Nanobody variants against the PH domain-containing protein DDB_G0287875

Covering a polar surface means stripping water from it, and a binder has to repay that cost with contacts of its own. That was the problem at this site on the Dictyostelium discoideum PH domain-containing protein DDB_G0287875, where strands and adjoining loops mixed charged and polar side chains with a few nonpolar ones.

Target sequence: SKGKSGWLLRKRPGRYDKLYSVSKADKYLRLYENEDTDNDPLYELSLENSIIELKQDLHLQLTLGNSERYIFTHESESEIVSWAQELQATMN

Starting nanobody: AVQLQASGGGFVQPGGSLRLSCAASGFTFSTNQMGWFRQAPGKEREFVSDISSSGHDISYADSVKGRFTISRDNSKNTVYLQMNSLRAEDTATYYCARYEWRDDAYDIWGQGTQVTVSS

This is the structural model for those sequences.
Amino acid sequence: SKGKSGWLLRKRPGRYDKLYSVSKADKYLRLYENEDTDNDPLYELSLENSIIELKQDLHLQLTLGNSERYIFTHESESEIVSWAQELQATMN
Amino acid sequence: AVQLQASGGGFVQPGGSLRLSCAASGFTFSTNQMGWFRQAPGKEREFVSDISSSGHDISYADSVKGRFTISRDNSKNTVYLQMNSLRAEDTATYYCARYEWRDDAYDIWGQGTQVTVSS
């Protein structure tokens, strides 16, 4: 995979947080407050031994190797599907 | 069976402190966001605090900010609520609960532990 960058919506109780998301070949998904990736990410998620599941209702469930879980979606069906494919390819 | 067991309540004078614990069993605790709620007699249950699976994201109701601290220990399957500077208005049964994102709701509830703040 060549990596992927873009906005994702992260599910929280009663809301979604919009995070600028970056996946690279180093097998990390980094989540930023905005597109200025020179700043530190808010989250740095190791994809090693993680599980990606695209659920009904177009939510992407990421379960990390340490069992922490993150739920993402996007307003565009094609975009969330593309993210699922990218993250799956990166973990393989 | 999926269970949440809250403990640590008691009687305390205004200004005092209590630490509540909620032990989880029957599910993978570390994948779930957890919350604390409270209900006083004659009132509706209200949100107190929640904490993400990693512990990175924490929210508090305005009425408890600066006095209460939520934390979790995923190795012990336990979420905590440290309550400082307690007031009579904090008197309630405190419940812990597991968040289920599919329903956007808390689906598993503990039995609760009573906190009574009275002089």

All structures and outcomes here were computed, by predicting each complex and assessing its interface, and none was measured. Residues were numbered sequentially along each chain, not by an antibody scheme. Each mutant was made from, and compared with, the best design so far, called the reference.

1. S59D changed a CDR2 serine that had no consistent contact with the target. The model indicated slightly improved binding. The new aspartate formed salt bridges with target Arg12 and Arg15, so the gain probably came from bringing a negative charge within reach of these basic side chains. The mutant became the reference.

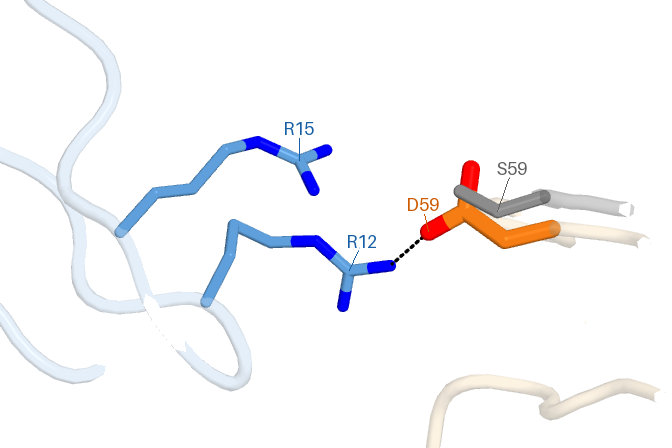
S59D, with the old side chain in gray, the new one in orange and target Arg12 and Arg15 in blue. Each close-up shows one of several predicted models, with close polar atoms joined by dashes; the discussion ignores those that don't recur across predictions.

2. Y99I replaced a CDR3 tyrosine that rested against target Pro13. With this change, predicted binding came out far weaker than for the reference, which was retained. The mutant could not be placed reliably on the target. Aromatic rings stack well on proline, and a branched isoleucine presumably could not supply the same flat face.

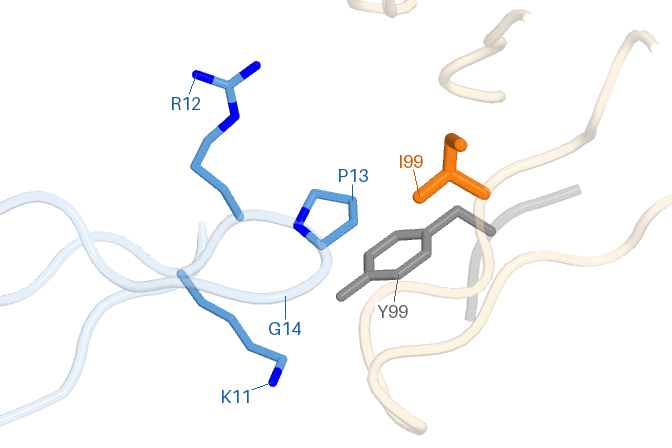
Y99I, with target Lys11, Arg12, Pro13 and Gly14.

3. S30H changed a CDR1 serine that only grazed target Ser67. For predicted binding, the change was detrimental, and it was dropped. The histidine lay against Ser67 and hydrogen-bonded to it, but hydrogen bonds were lost from binder Ser53 to the target Arg69 backbone and from binder Trp101 to target Gln61. Binder Asp57 also came close to the like-charged target Asp17. Fitting the larger ring may have shifted the binder, costing more than the local contact gained.

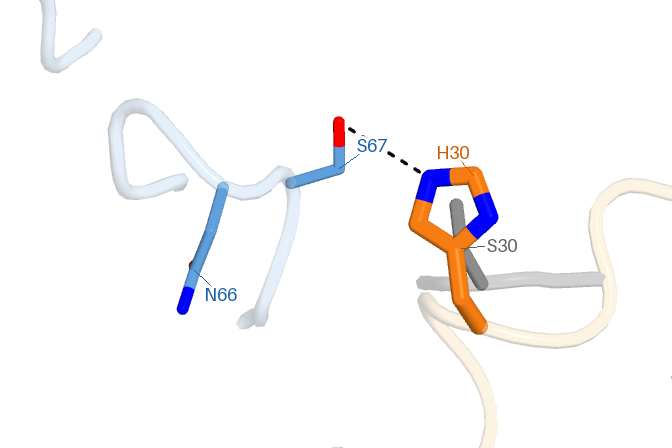
S30H, with target Asn66 and Ser67.

4. T31S removed a methyl group from a CDR1 residue that leaned on target Ser67 and Arg69. The model indicated improved binding. The serine still touched Arg69 and now hydrogen-bonded to the Ser67 backbone, perhaps because an unbranched side chain could orient its hydroxyl more freely. The reference became S59D+T31S.

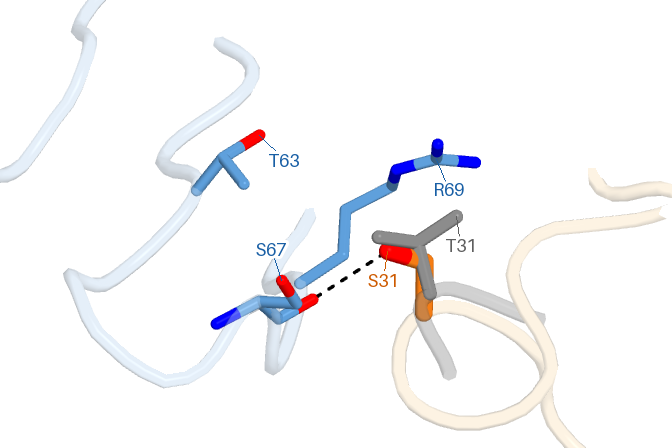
T31S, with target Thr63, Ser67 and Arg69.

5. W101M replaced the CDR3 tryptophan that lay across target Lys55, His59 and Ile71. Computed binding came out much weaker than for the reference, so the tryptophan stayed. The model found no dependable arrangement for the complex. Methionine is hydrophobic too, but its thin, flexible chain probably could not cover the strand surface as the broad indole had.

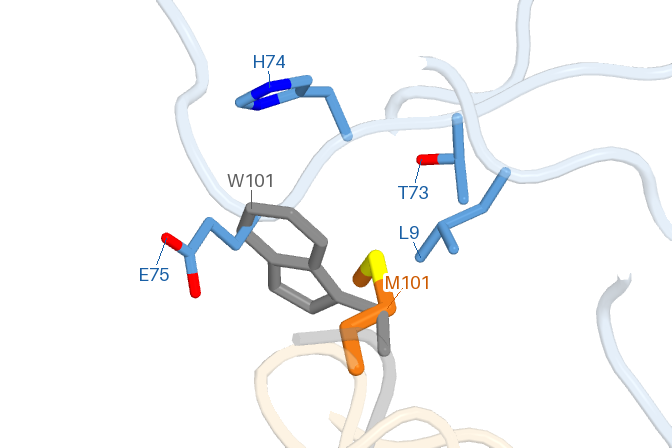
W101M, with the previous binder overlaid on the new pose, and target Leu9, Thr73, His74 and Glu75.

6. W101T put a small, branched residue in place of the same tryptophan over target Lys55, His59 and Ile71. For modelled binding, this was strongly detrimental, and it was discarded. The threonine touched target Lys11 and Ile71 but no longer reached Lys55 or His59, and binder Asp104 lost its packing against Lys11. New hydrogen bonds from CDR1 to the target backbone did not compensate. Together with the methionine result, this suggested that the position needed a large, flat side chain.

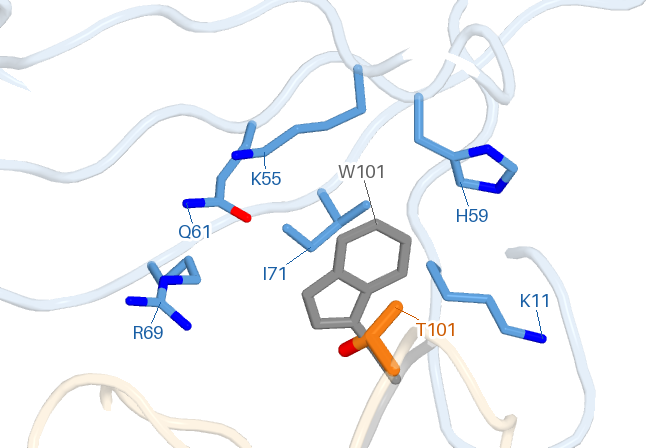
W101T, with target Lys11, Lys55, His59, Gln61, Arg69 and Ile71.

7. D57Y replaced a CDR2 aspartate that formed a salt bridge with target Arg10, sat against Arg12 and Tyr43, and hydrogen-bonded to Tyr43. The model indicated severely impaired binding, and the reference stood. The mutant's position on the target was too uncertain for contacts to be read. Lost charge, added bulk or both could have been responsible.

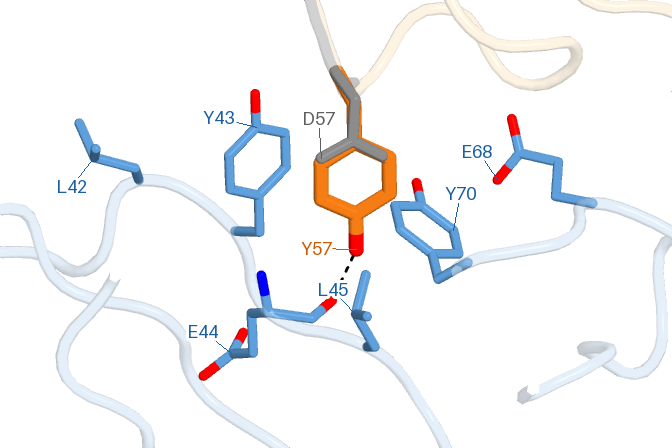
D57Y, with the previous binder overlaid on the new pose, and target residues including Leu42, Tyr43, Glu68 and Tyr70.

8. Q33N shortened a CDR1 glutamine that hydrogen-bonded to target Arg12 and touched Pro13. With asparagine, predicted binding came out far weaker than for the reference, and the change was dropped. No trustworthy pose emerged. Since the amide was preserved, reach was the likely issue: a chain shorter by one methylene may have left it too far from its partners.

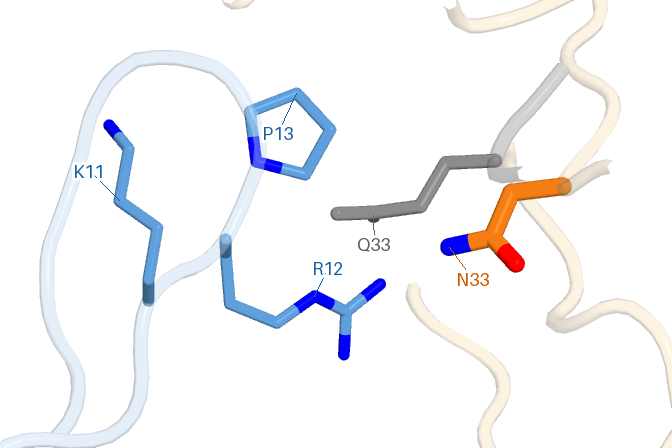
Q33N, with target Lys11, Arg12 and Pro13.

9. D57S put a small, neutral residue in place of the aspartate that engaged target Arg10, Arg12 and Tyr43. For computed binding, the change was highly detrimental, and the aspartate was kept. The complex could not be modelled with confidence. Because small serine and large tyrosine both fared badly, the missing carboxylate was a better explanation than bulk alone.

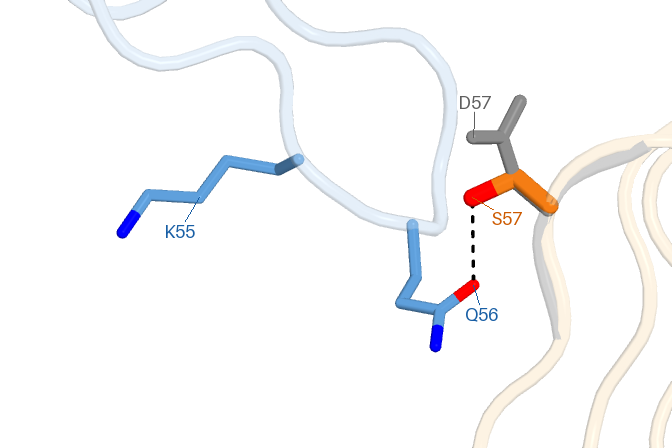
D57S, with the previous binder overlaid on the new pose, and target Lys55 and Gln56.

10. S52D changed a CDR2 serine in marginal contact with target Arg10 and Arg12. The model indicated greatly improved binding. The aspartate nestled against both arginines, formed a salt bridge with Arg10 and hydrogen-bonded to target Tyr43. Binder Asp57 gained a salt bridge to Arg12, and binder Gln33 traded its contact with target Pro13 for a hydrogen bond to the Lys11 backbone. Binder Ser54 loosened its hold on target Glu68 and Tyr70. Closer charge pairing with the arginines probably outweighed these losses. The reference became S59D+T31S+S52D.

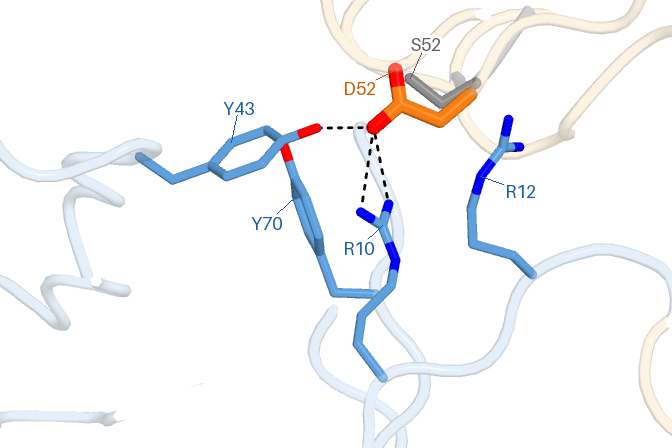
S52D, with target Arg10, Arg12, Tyr43 and Tyr70.

11. Y106K replaced another CDR3 tyrosine in contact with target Pro13. Predicted binding came out much weaker than for the reference, which was retained. The model did not settle on a binding mode. The change removed a ring from the proline and added positive charge near a basic stretch of the target, and either could have hurt.

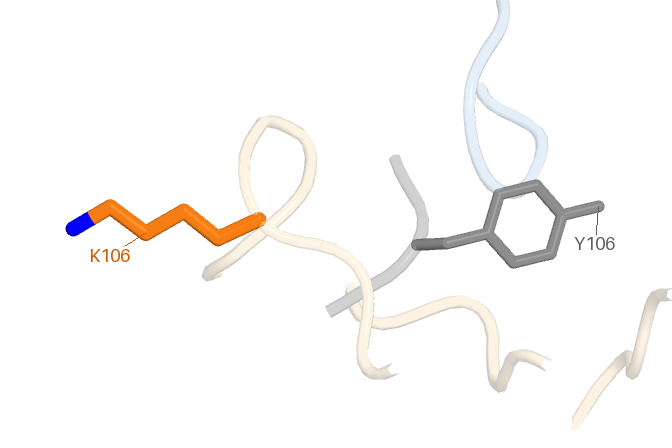
Y106K, with the previous binder overlaid on the new pose and no target residue near enough to draw.

12. S30W changed the CDR1 serine that brushed target Asn66, Ser67, Glu68 and Arg69. For modelled binding, it was strongly detrimental, and the serine stayed. There was no reliable pose to inspect. As with histidine, a likely reason was a shortage of room for a ring beside this part of the target.

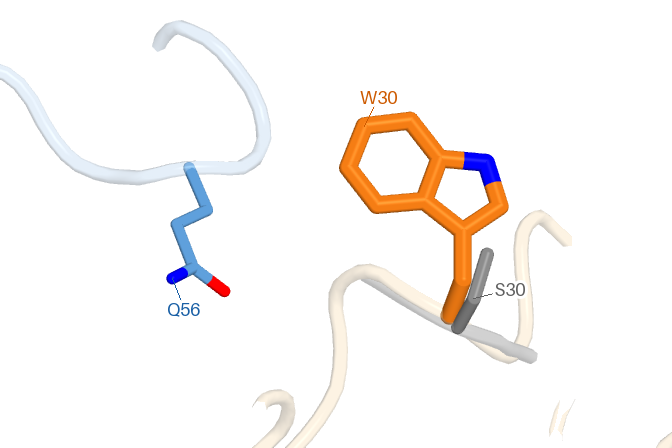
S30W, with the previous binder overlaid on the new pose, and target Gln56.

13. D104Q replaced a CDR3 aspartate that lay against target Lys11, formed a salt bridge with it and hydrogen-bonded to the Gly14 backbone. The model indicated greatly impaired binding, and the change was discarded. The mutant's placement was uncertain. Neutral glutamine could not keep the salt bridge, and its extra length may also have spoiled the backbone hydrogen bond.

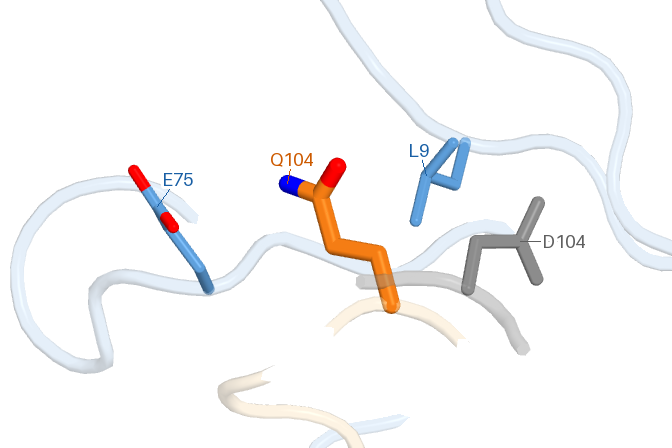
D104Q, with the previous binder overlaid on the new pose, and target Leu9 and Glu75.

14. S54N changed a CDR2 serine that lightly touched target Tyr43, Glu68 and Tyr70. With this change, predicted binding came out about equal to the reference, which was kept. The asparagine rested on Tyr43 and Glu68 and hydrogen-bonded to Tyr70, and binder His56 picked up contacts with target Leu42. However, binder Asp57 lost its salt bridge to target Arg10, and binder Asp52 its packing against Arg12. The gains and losses apparently cancelled.

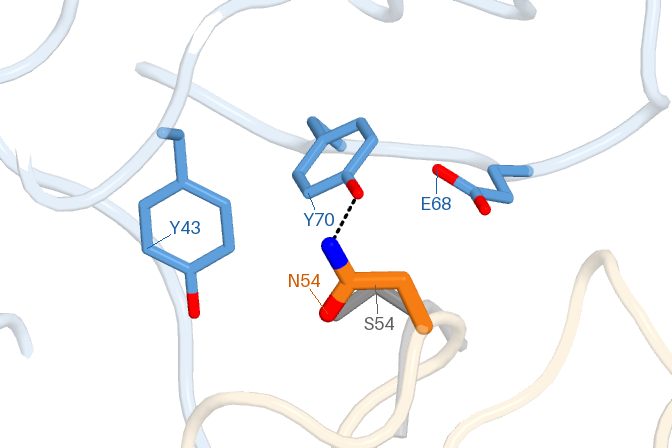
S54N, with target Tyr43, Glu68 and Tyr70.

The best design overall was S59D+T31S+S52D. It was predicted to bind far better than the starting nanobody, and its interface was modelled with confidence.

Final sequence: AVQLQASGGGFVQPGGSLRLSCAASGFTFSSNQMGWFRQAPGKEREFVSDIDSSGHDIDYADSVKGRFTISRDNSKNTVYLQMNSLRAEDTATYYCARYEWRDDAYDIWGQGTQVTVSS

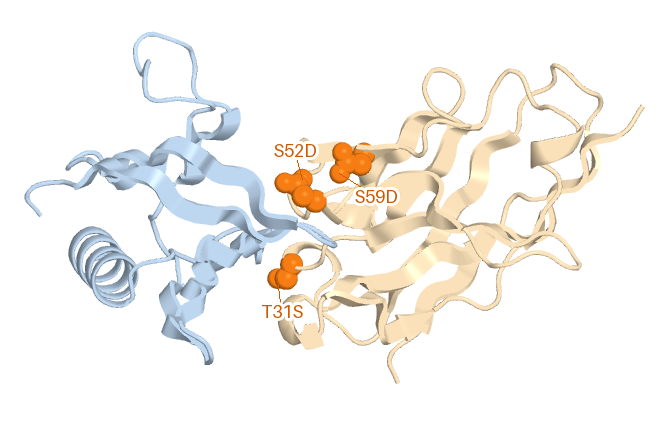
The whole final complex, with the target in pale blue, the binder in pale orange and the side chains changed by S59D+T31S+S52D as orange spheres.

The predictions favored a binder that met the target's basic residues with carboxylates. Binder Asp50, Asp52, Asp57 and Asp59 gathered around target Arg10, Arg12 and Arg15, while binder Asp104 paired with target Lys11. They also favored aromatic rings in CDR3, with Tyr99 and Tyr106 on target Pro13 and the broad Trp101 across target Lys55, His59 and Ile71. In CDR1, they preferred small serines at positions 30 and 31, beside target Ser67, and the full reach of glutamine at 33. Binder position 54 accepted serine or asparagine.

By the same predictions, the changes to avoid in the binder were neutralizing Asp57 or Asp104, replacing the contacting CDR3 rings with nonaromatic side chains, shortening Gln33 and placing a bulky residue at position 30.